Redesigning a nanobody against myotrophin

The target is myotrophin from Dinophyceae, possibly a single domain of the protein: MDKVAKQLDKGTDINVQDCMGETPLFWAVTGEAVDYLVREGAEIEHRNSLCGCSAFYKFASQGQHKTLKALARHLKKAGVLDKYVDEASSITQRSPLHAAAHNGFVHTVKELLSMGADKDMQDYLGKTALDLARNRGFEEVLRC

The starting nanobody, numbered sequentially along its chain, is: EVQLVESGGGLVQAGGSLRLSCVASGISVRDNVLAWYRQPPGNERDWVATIDQLGTDYADSVKGRFTVSRDNAKNTLYLQMNSLEPEDTATYYCWDFDSMIWGQGTLVTVSS

Predicted complex (target, then binder):
Amino acid sequence: MDKVAKQLDKGTDINVQDCMGETPLFWAVTGEAVDYLVREGAEIEHRNSLCGCSAFYKFASQGQHKTLKALARHLKKAGVLDKYVDEASSITQRSPLHAAAHNGFVHTVKELLSMGADKDMQDYLGKTALDLARNRGFEEVLRC
Amino acid sequence: EVQLVESGGGLVQAGGSLRLSCVASGISVRDNVLAWYRQPPGNERDWVATIDQLGTDYADSVKGRFTVSRDNAKNTLYLQMNSLEPEDTATYYCWDFDSMIWGQGTLVTVSS
């Protein structure tokens, strides 16, 4: 049972929050699930209470490039995609691009770059996404 | 895939010690910002400690009693818990701020 179904079991509201302030959208694992949830009224700009992070950031940080791409379409249609593409975590100062590159998620890195992600942003250590990928030896990311 | 697996929980007398482990795969314990959280029975999940490349930080309730550390060769995060109190009873979770992944938790019960 995916976590979307578990969230809906807690109530009938498509935007019901778990103890970390996350809605069913945060637990989607397919682009189709993202499209379904948005069609049913999911709040695409909602932020969890744990770190103030959006579903966009979560999908990038977990390498979920298909859900990221689906959510990006909805954010773009709403005119707000640019707000999220480079929005860094307040904890780490890491952008979605940092998070994807740091964990070697090549497809997610490519998606973010196609959305215009800023390759020169610096995290809390002064490191770019490329620096993080190099430190981890993620050669395929480096070629992006 | 990213996984965090906690272990080391159990029943301990007040004043005792436990060392929790969080074995990571798919992420770097050295390079990530990691934390321990705990969820007392019937309550919300509370922050305990954070470790990153600049240092460590602790909730006031555990300062001086708990120490977070890591073993980069084993890709493992630790929580050394000393001078345990019944109020420390909780399920302890490790958390990775960089991938937004939780472990499944390990239960610590401190009896008086």

All structures and binding outcomes here were computed, and no affinity measurement backs them.

The first step was S28R+D31S, both in the nanobody's CDR1. S28 had rested against target R136, while D31 had touched target H102 and hydrogen-bonded to target N135 and, through its backbone, R94. The variant ranked worse than the starting design, which remained the template. It had no reliable modelled position. Adding a positive charge and removing a negative one near target arginines may have been unfavorable, though neither replacement can be blamed alone.

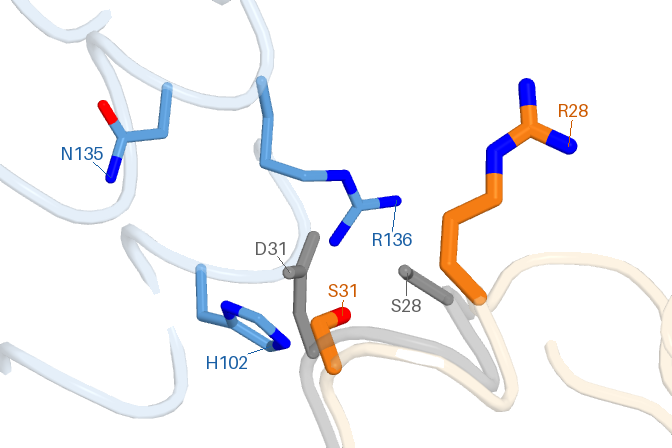
S28R+D31S near target H102, N135 and R136, with old side chains in gray, new ones in orange and target residues in blue. In every panel, a dashed line is a polar contact in that particular model; the text counts only contacts that most of the models share.

F97Y added a hydroxyl to a CDR3 ring that lay against target I91. The prediction was essentially unchanged, and the template kept F97. Tyrosine made the same contact, although binder D98 lost touch with target H102. The ring probably did the useful work in both versions.

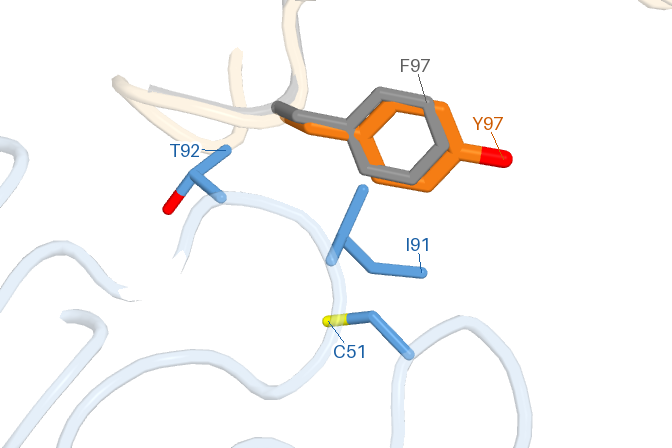
F97Y with target C51, I91 and T92.

Further along CDR3, S99T altered a residue whose backbone hydrogen-bonded to target Q62. This ranked about level with the template and was not adopted. Threonine kept the bond, as expected for a main-chain interaction, while binder M100 lost its own backbone bond to the same target residue.

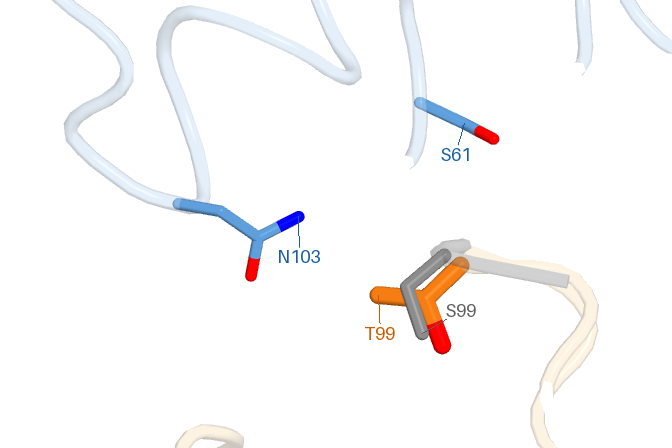
S99T beside target S61 and N103.

N32T replaced the CDR1 asparagine that hydrogen-bonded to target H102. The design was predicted to bind more weakly. No dependable complex emerged, but threonine's shorter, branched side chain may have been unable to reach the histidine.

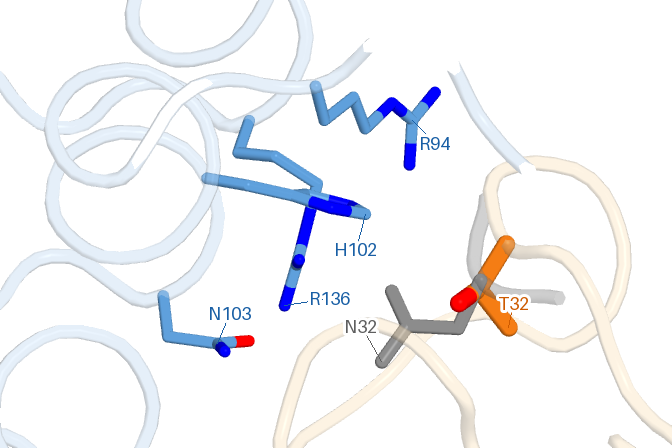
N32T among target R94, H102, N103 and R136.

D31R reversed the charge of the CDR1 residue that met target R94, H102 and N135. It came out behind in the prediction, with its placement uncertain. A long, positive side chain plausibly suited this arginine-bearing patch less well than the small acid did.

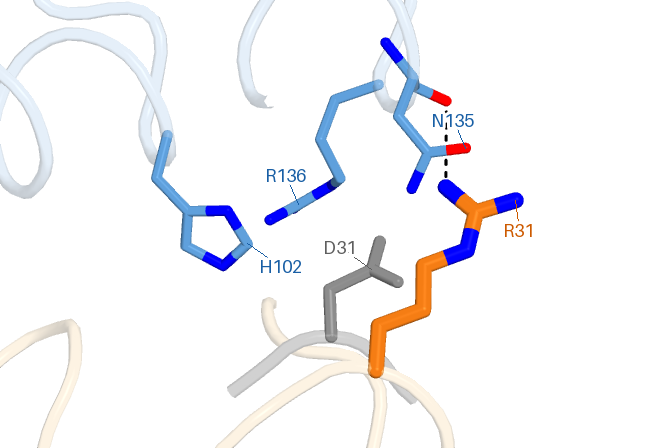
D31R with target H102, N135 and R136.

L54V+M100L changed two loops at once. L54 in CDR2 had nestled against target Y124 and L125, and M100 in CDR3 had contacted target C53 and K58, with a backbone bond to Q62. The pair ranked worse and could not be placed with confidence. Both replacements stayed hydrophobic, so shape may have mattered: valine is shorter than leucine, and leucine is less flexible than methionine.

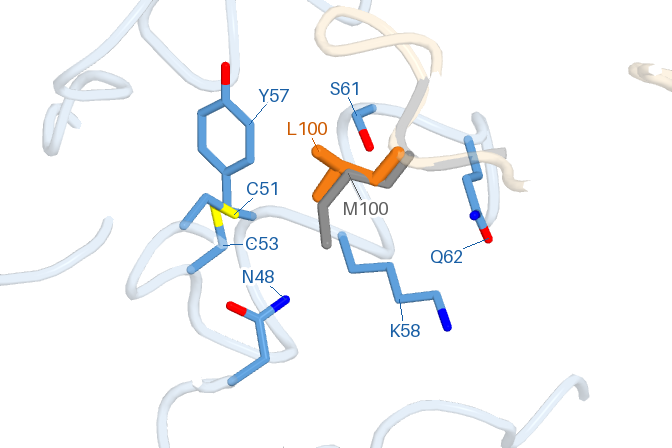
M100L with nearby target residues including C53, Y57, K58 and Q62.

In D31N+Q53W, the CDR1 aspartate beside target R94, H102 and N135 became an amide. The other site, Q53 in CDR2, had touched target L125 and made a backbone hydrogen bond to target Y124. Predicted binding weakened, and the model offered no trustworthy arrangement. The lost charge, the bulky tryptophan or both could have been responsible.

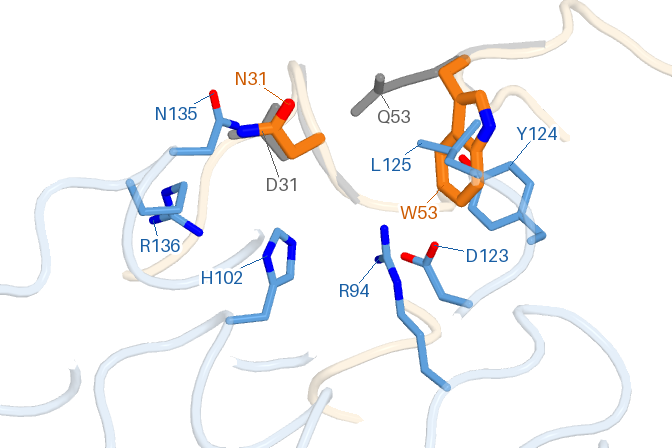
D31N+Q53W laid onto the earlier design's pose, with target residues including H102, Y124, L125 and N135.

Q53W+L54M replaced neighboring CDR2 residues that had both engaged target Y124 and L125. This variant fell behind the template in the prediction, also without a convincing complex. Tryptophan at 53 had now appeared in two such designs, which cast suspicion on its bulk, although it was never tested alone.

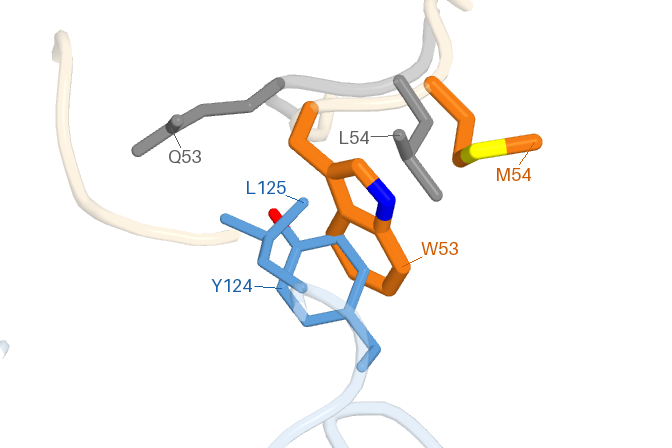
Q53W+L54M laid onto the earlier design's pose beside target Y124 and L125.

D52N swapped acid for amide at a CDR2 position lying against target Y124. The design was predicted to bind much more tightly and became the new template. N52 touched the same tyrosine, so the contacts did not explain the gain. One possibility is that a neutral amide costs less to shield from water beside an aromatic ring than a charged carboxylate does.

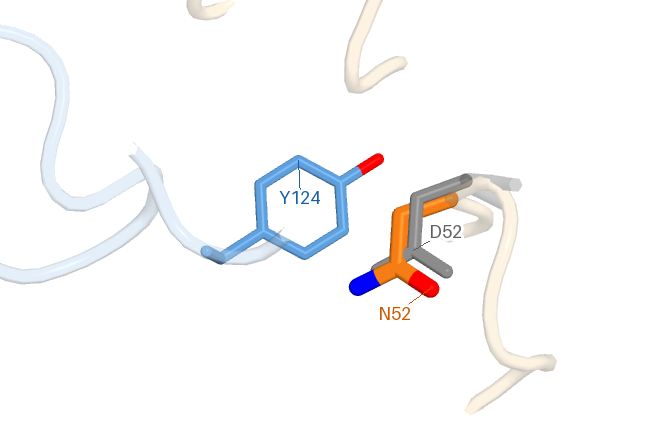
D52N next to target Y124.

On that template, N52H+L54M changed the asparagine touching target Y124 and the leucine touching both Y124 and L125. The result ranked worse. Histidine and methionine kept those partners, leaving no obvious cause. If neutrality helped at 52, size or shape at one of these positions probably mattered too.

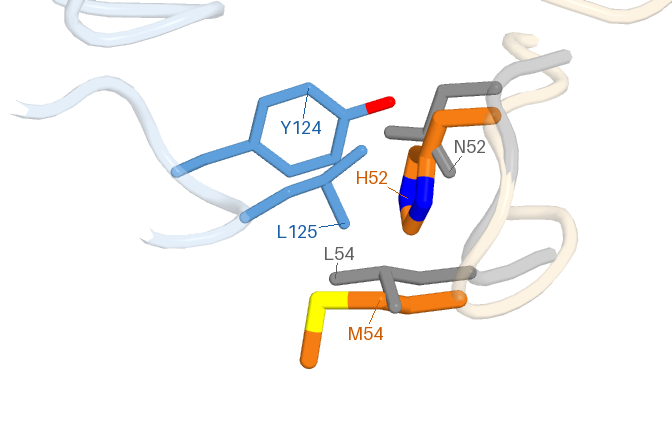
N52H+L54M with target Y124 and L125.

L54I+S99T paired a replacement of the CDR2 leucine, set against target Y124 and L125, with one at the CDR3 serine, whose backbone bonded to target Q62. The variant was predicted to bind more weakly, yet all those contacts survived. Since S99T had made little difference on the starting design, isoleucine's different branching was the likelier cause.

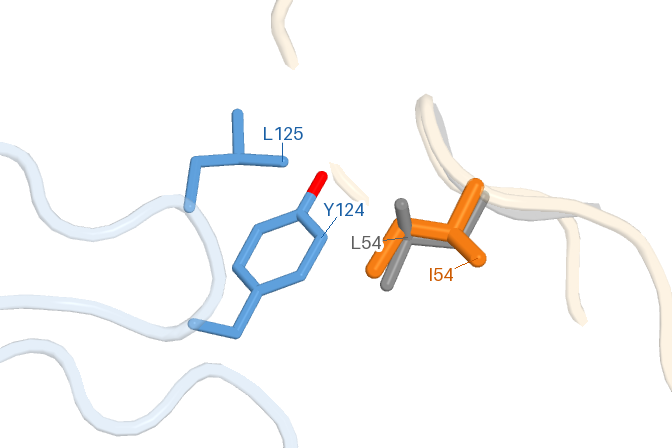
L54I beside target Y124 and L125.

Next came Q53K+I101V. Q53 in CDR2 had met target Y124 and L125, whereas I101 in CDR3 only grazed target Q62. The pair came out behind in the prediction. Each new residue kept its predecessor's contacts, but binder D98 no longer nestled against target R94. The added charge or a small shift in CDR3 might have contributed.

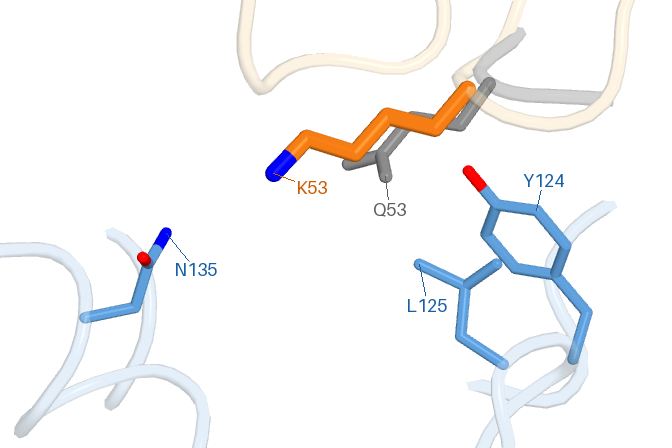
Q53K with target Y124, L125 and N135.

N32D+S99N changed the CDR1 residue hydrogen-bonded to target H102 and the CDR3 residue whose backbone bonded to target Q62. It ranked far better and became the template, with N52 carried forward. D32 kept the histidine bond and added a salt bridge to target R136, while N99 kept its backbone bond and gained a hydrogen bond to target N103. Binder D31 also settled against R136 in a salt bridge, and the backbone of binder D98 bonded to N103. This richer polar network probably explained the gain, though the credit cannot be divided between the replacements.

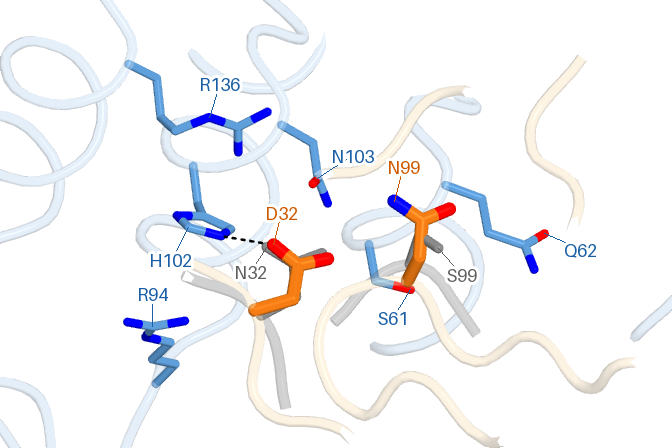
N32D+S99N among target residues including Q62, H102, N103 and R136.

L54A trimmed the CDR2 leucine that spanned target Y124 and L125. The prediction favored the template. Alanine still touched Y124 but no longer reached L125, suggesting a loss of useful hydrophobic contact. Reach alone was probably not enough, since designs with isoleucine or methionine had touched both and still ranked worse.

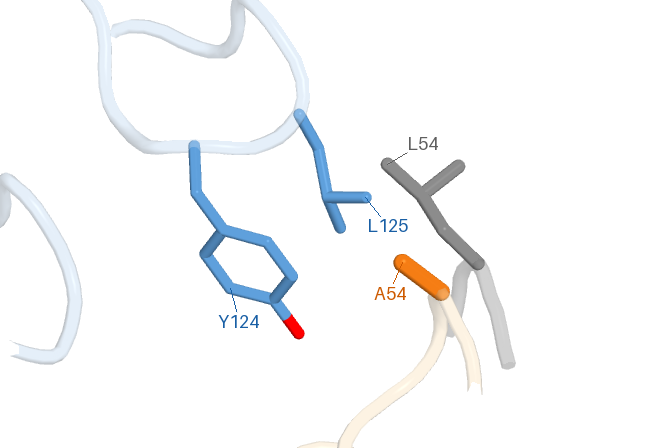
L54A with target Y124 and L125.

D32L put a hydrocarbon side chain where the CDR1 aspartate had bonded to target H102 and R136. Predicted binding became much weaker. Leucine only brushed H102 and formed no salt bridge, and the hydrogen bonds from binder D31 to target N135 and binder D98 to target N103 vanished too. Along with N32T, this suggested that position 32 needed a polar group with the right reach.

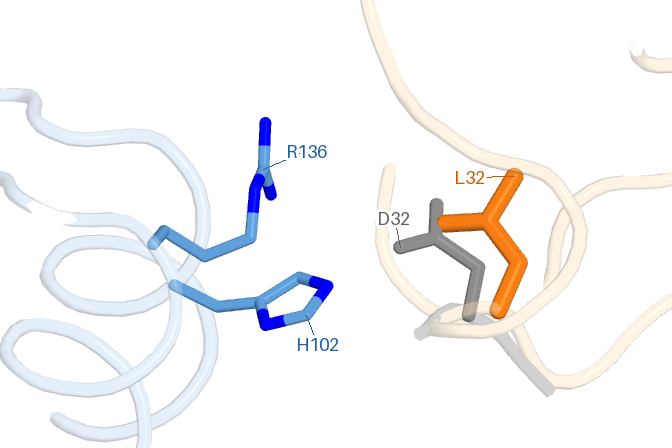
D32L near target H102 and R136.

F97Y+D98L altered adjacent CDR3 residues. F97 had touched target I91, while D98 had lain against target R94 and H102, with a salt bridge to R94 and a backbone bond to target N103. The design ranked far worse. Y97 kept its contact and L98 touched target R94, A99 and H102, but both polar links were gone, and binder D31 sat less closely against target R136. Given the earlier neutral result for F97Y, losing the aspartate was the probable cause.

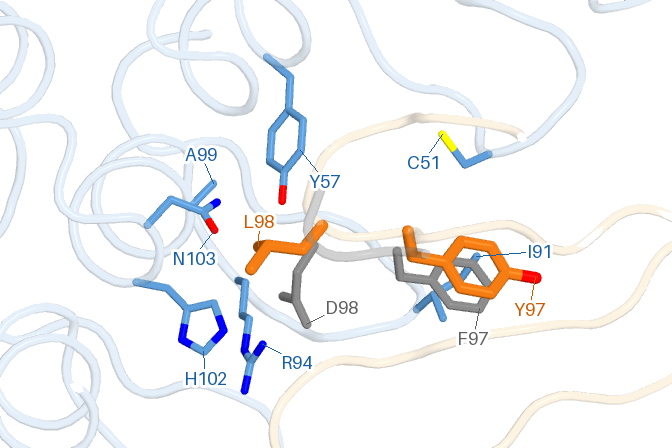
F97Y+D98L with target residues including I91, R94, A99, H102 and N103.

D98W+M100H brought two rings into CDR3. D98 had engaged target R94, H102 and N103, and M100 by now lay against target C53, Y57 and K58 while bonding to Q62. The variant finished far behind in the prediction, with no credible docking. Tryptophan could not supply the salt bridge, and histidine may have fitted poorly in place of flexible methionine, but their effects were not separated.

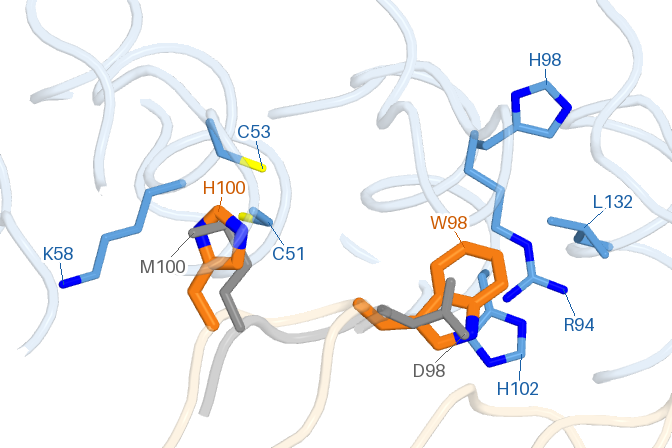
D98W+M100H with target residues including C53, K58, R94 and H102.

R30N+D98L combined a change at CDR1's R30, which made only glancing contact with target N135, with replacement of the CDR3 aspartate that met target R94, H102 and N103. It was predicted to bind much more weakly. N30 found no consistent partner, and L98 again touched target R94, A99 and H102 without the polar links. Binder F97 gained contact with target C51, but binder D31 lost target R136 and binder M100 lost target Y57. Every design lacking D98 had ranked far worse, pointing to the acid's importance, although it was never replaced alone.

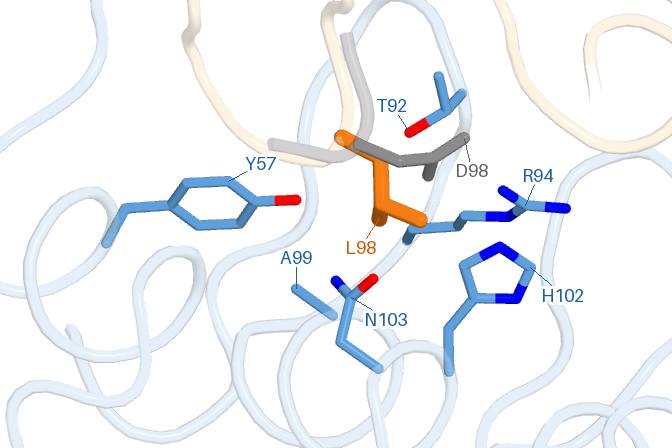
D98L among target residues including R94, A99, H102 and N103.

The best design overall carried N32D+D52N+S99N. It ranked far better than the start and had a confidently predicted interface. Its sequence is: EVQLVESGGGLVQAGGSLRLSCVASGISVRDDVLAWYRQPPGNERDWVATINQLGTDYADSVKGRFTVSRDNAKNTLYLQMNSLEPEDTATYYCWDFDNMIWGQGTLVTVSS

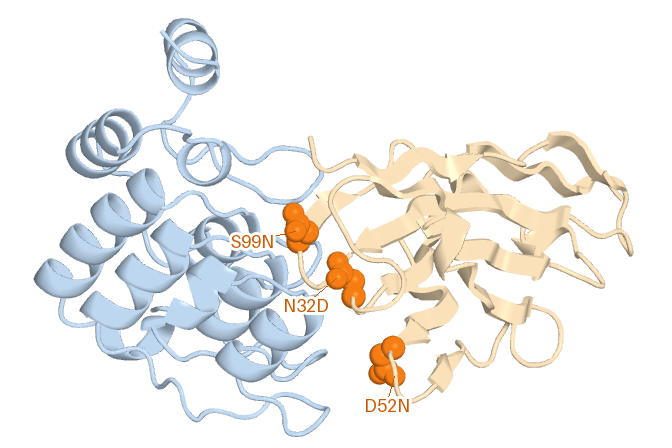
The whole final complex, with the target in pale blue, the binder in pale orange and side chains that differ from the start as orange spheres.

The predictions favor a binder that meets this target's arginines with small acids: D31 and D32 at target R136, and D98 at target R94. Hydrogen bonds surround these pairs, linking binder D31 to target N135, binder D32 to target H102, and binder D98 and N99 to target N103. At target Y124 and L125, the preferred binder residues are a neutral N52, Q53 and a leucine at 54.

Hydrophobic side chains complete the modelled interface. Binder V33 meets target T92 and Y124, F97 meets target I91, and M100 lies against target C53, Y57 and K58. Binder W95 and W102 cover target L50, with W102 also reaching target M20, though neither tryptophan nor V33 was varied. The predictions argue against a positive charge at binder position 31, hydrophobic residues at 32 or 98, an acid at 52, and shortening or reshaping L54. Less certainly, they also discourage tryptophan at 53 and replacing M100.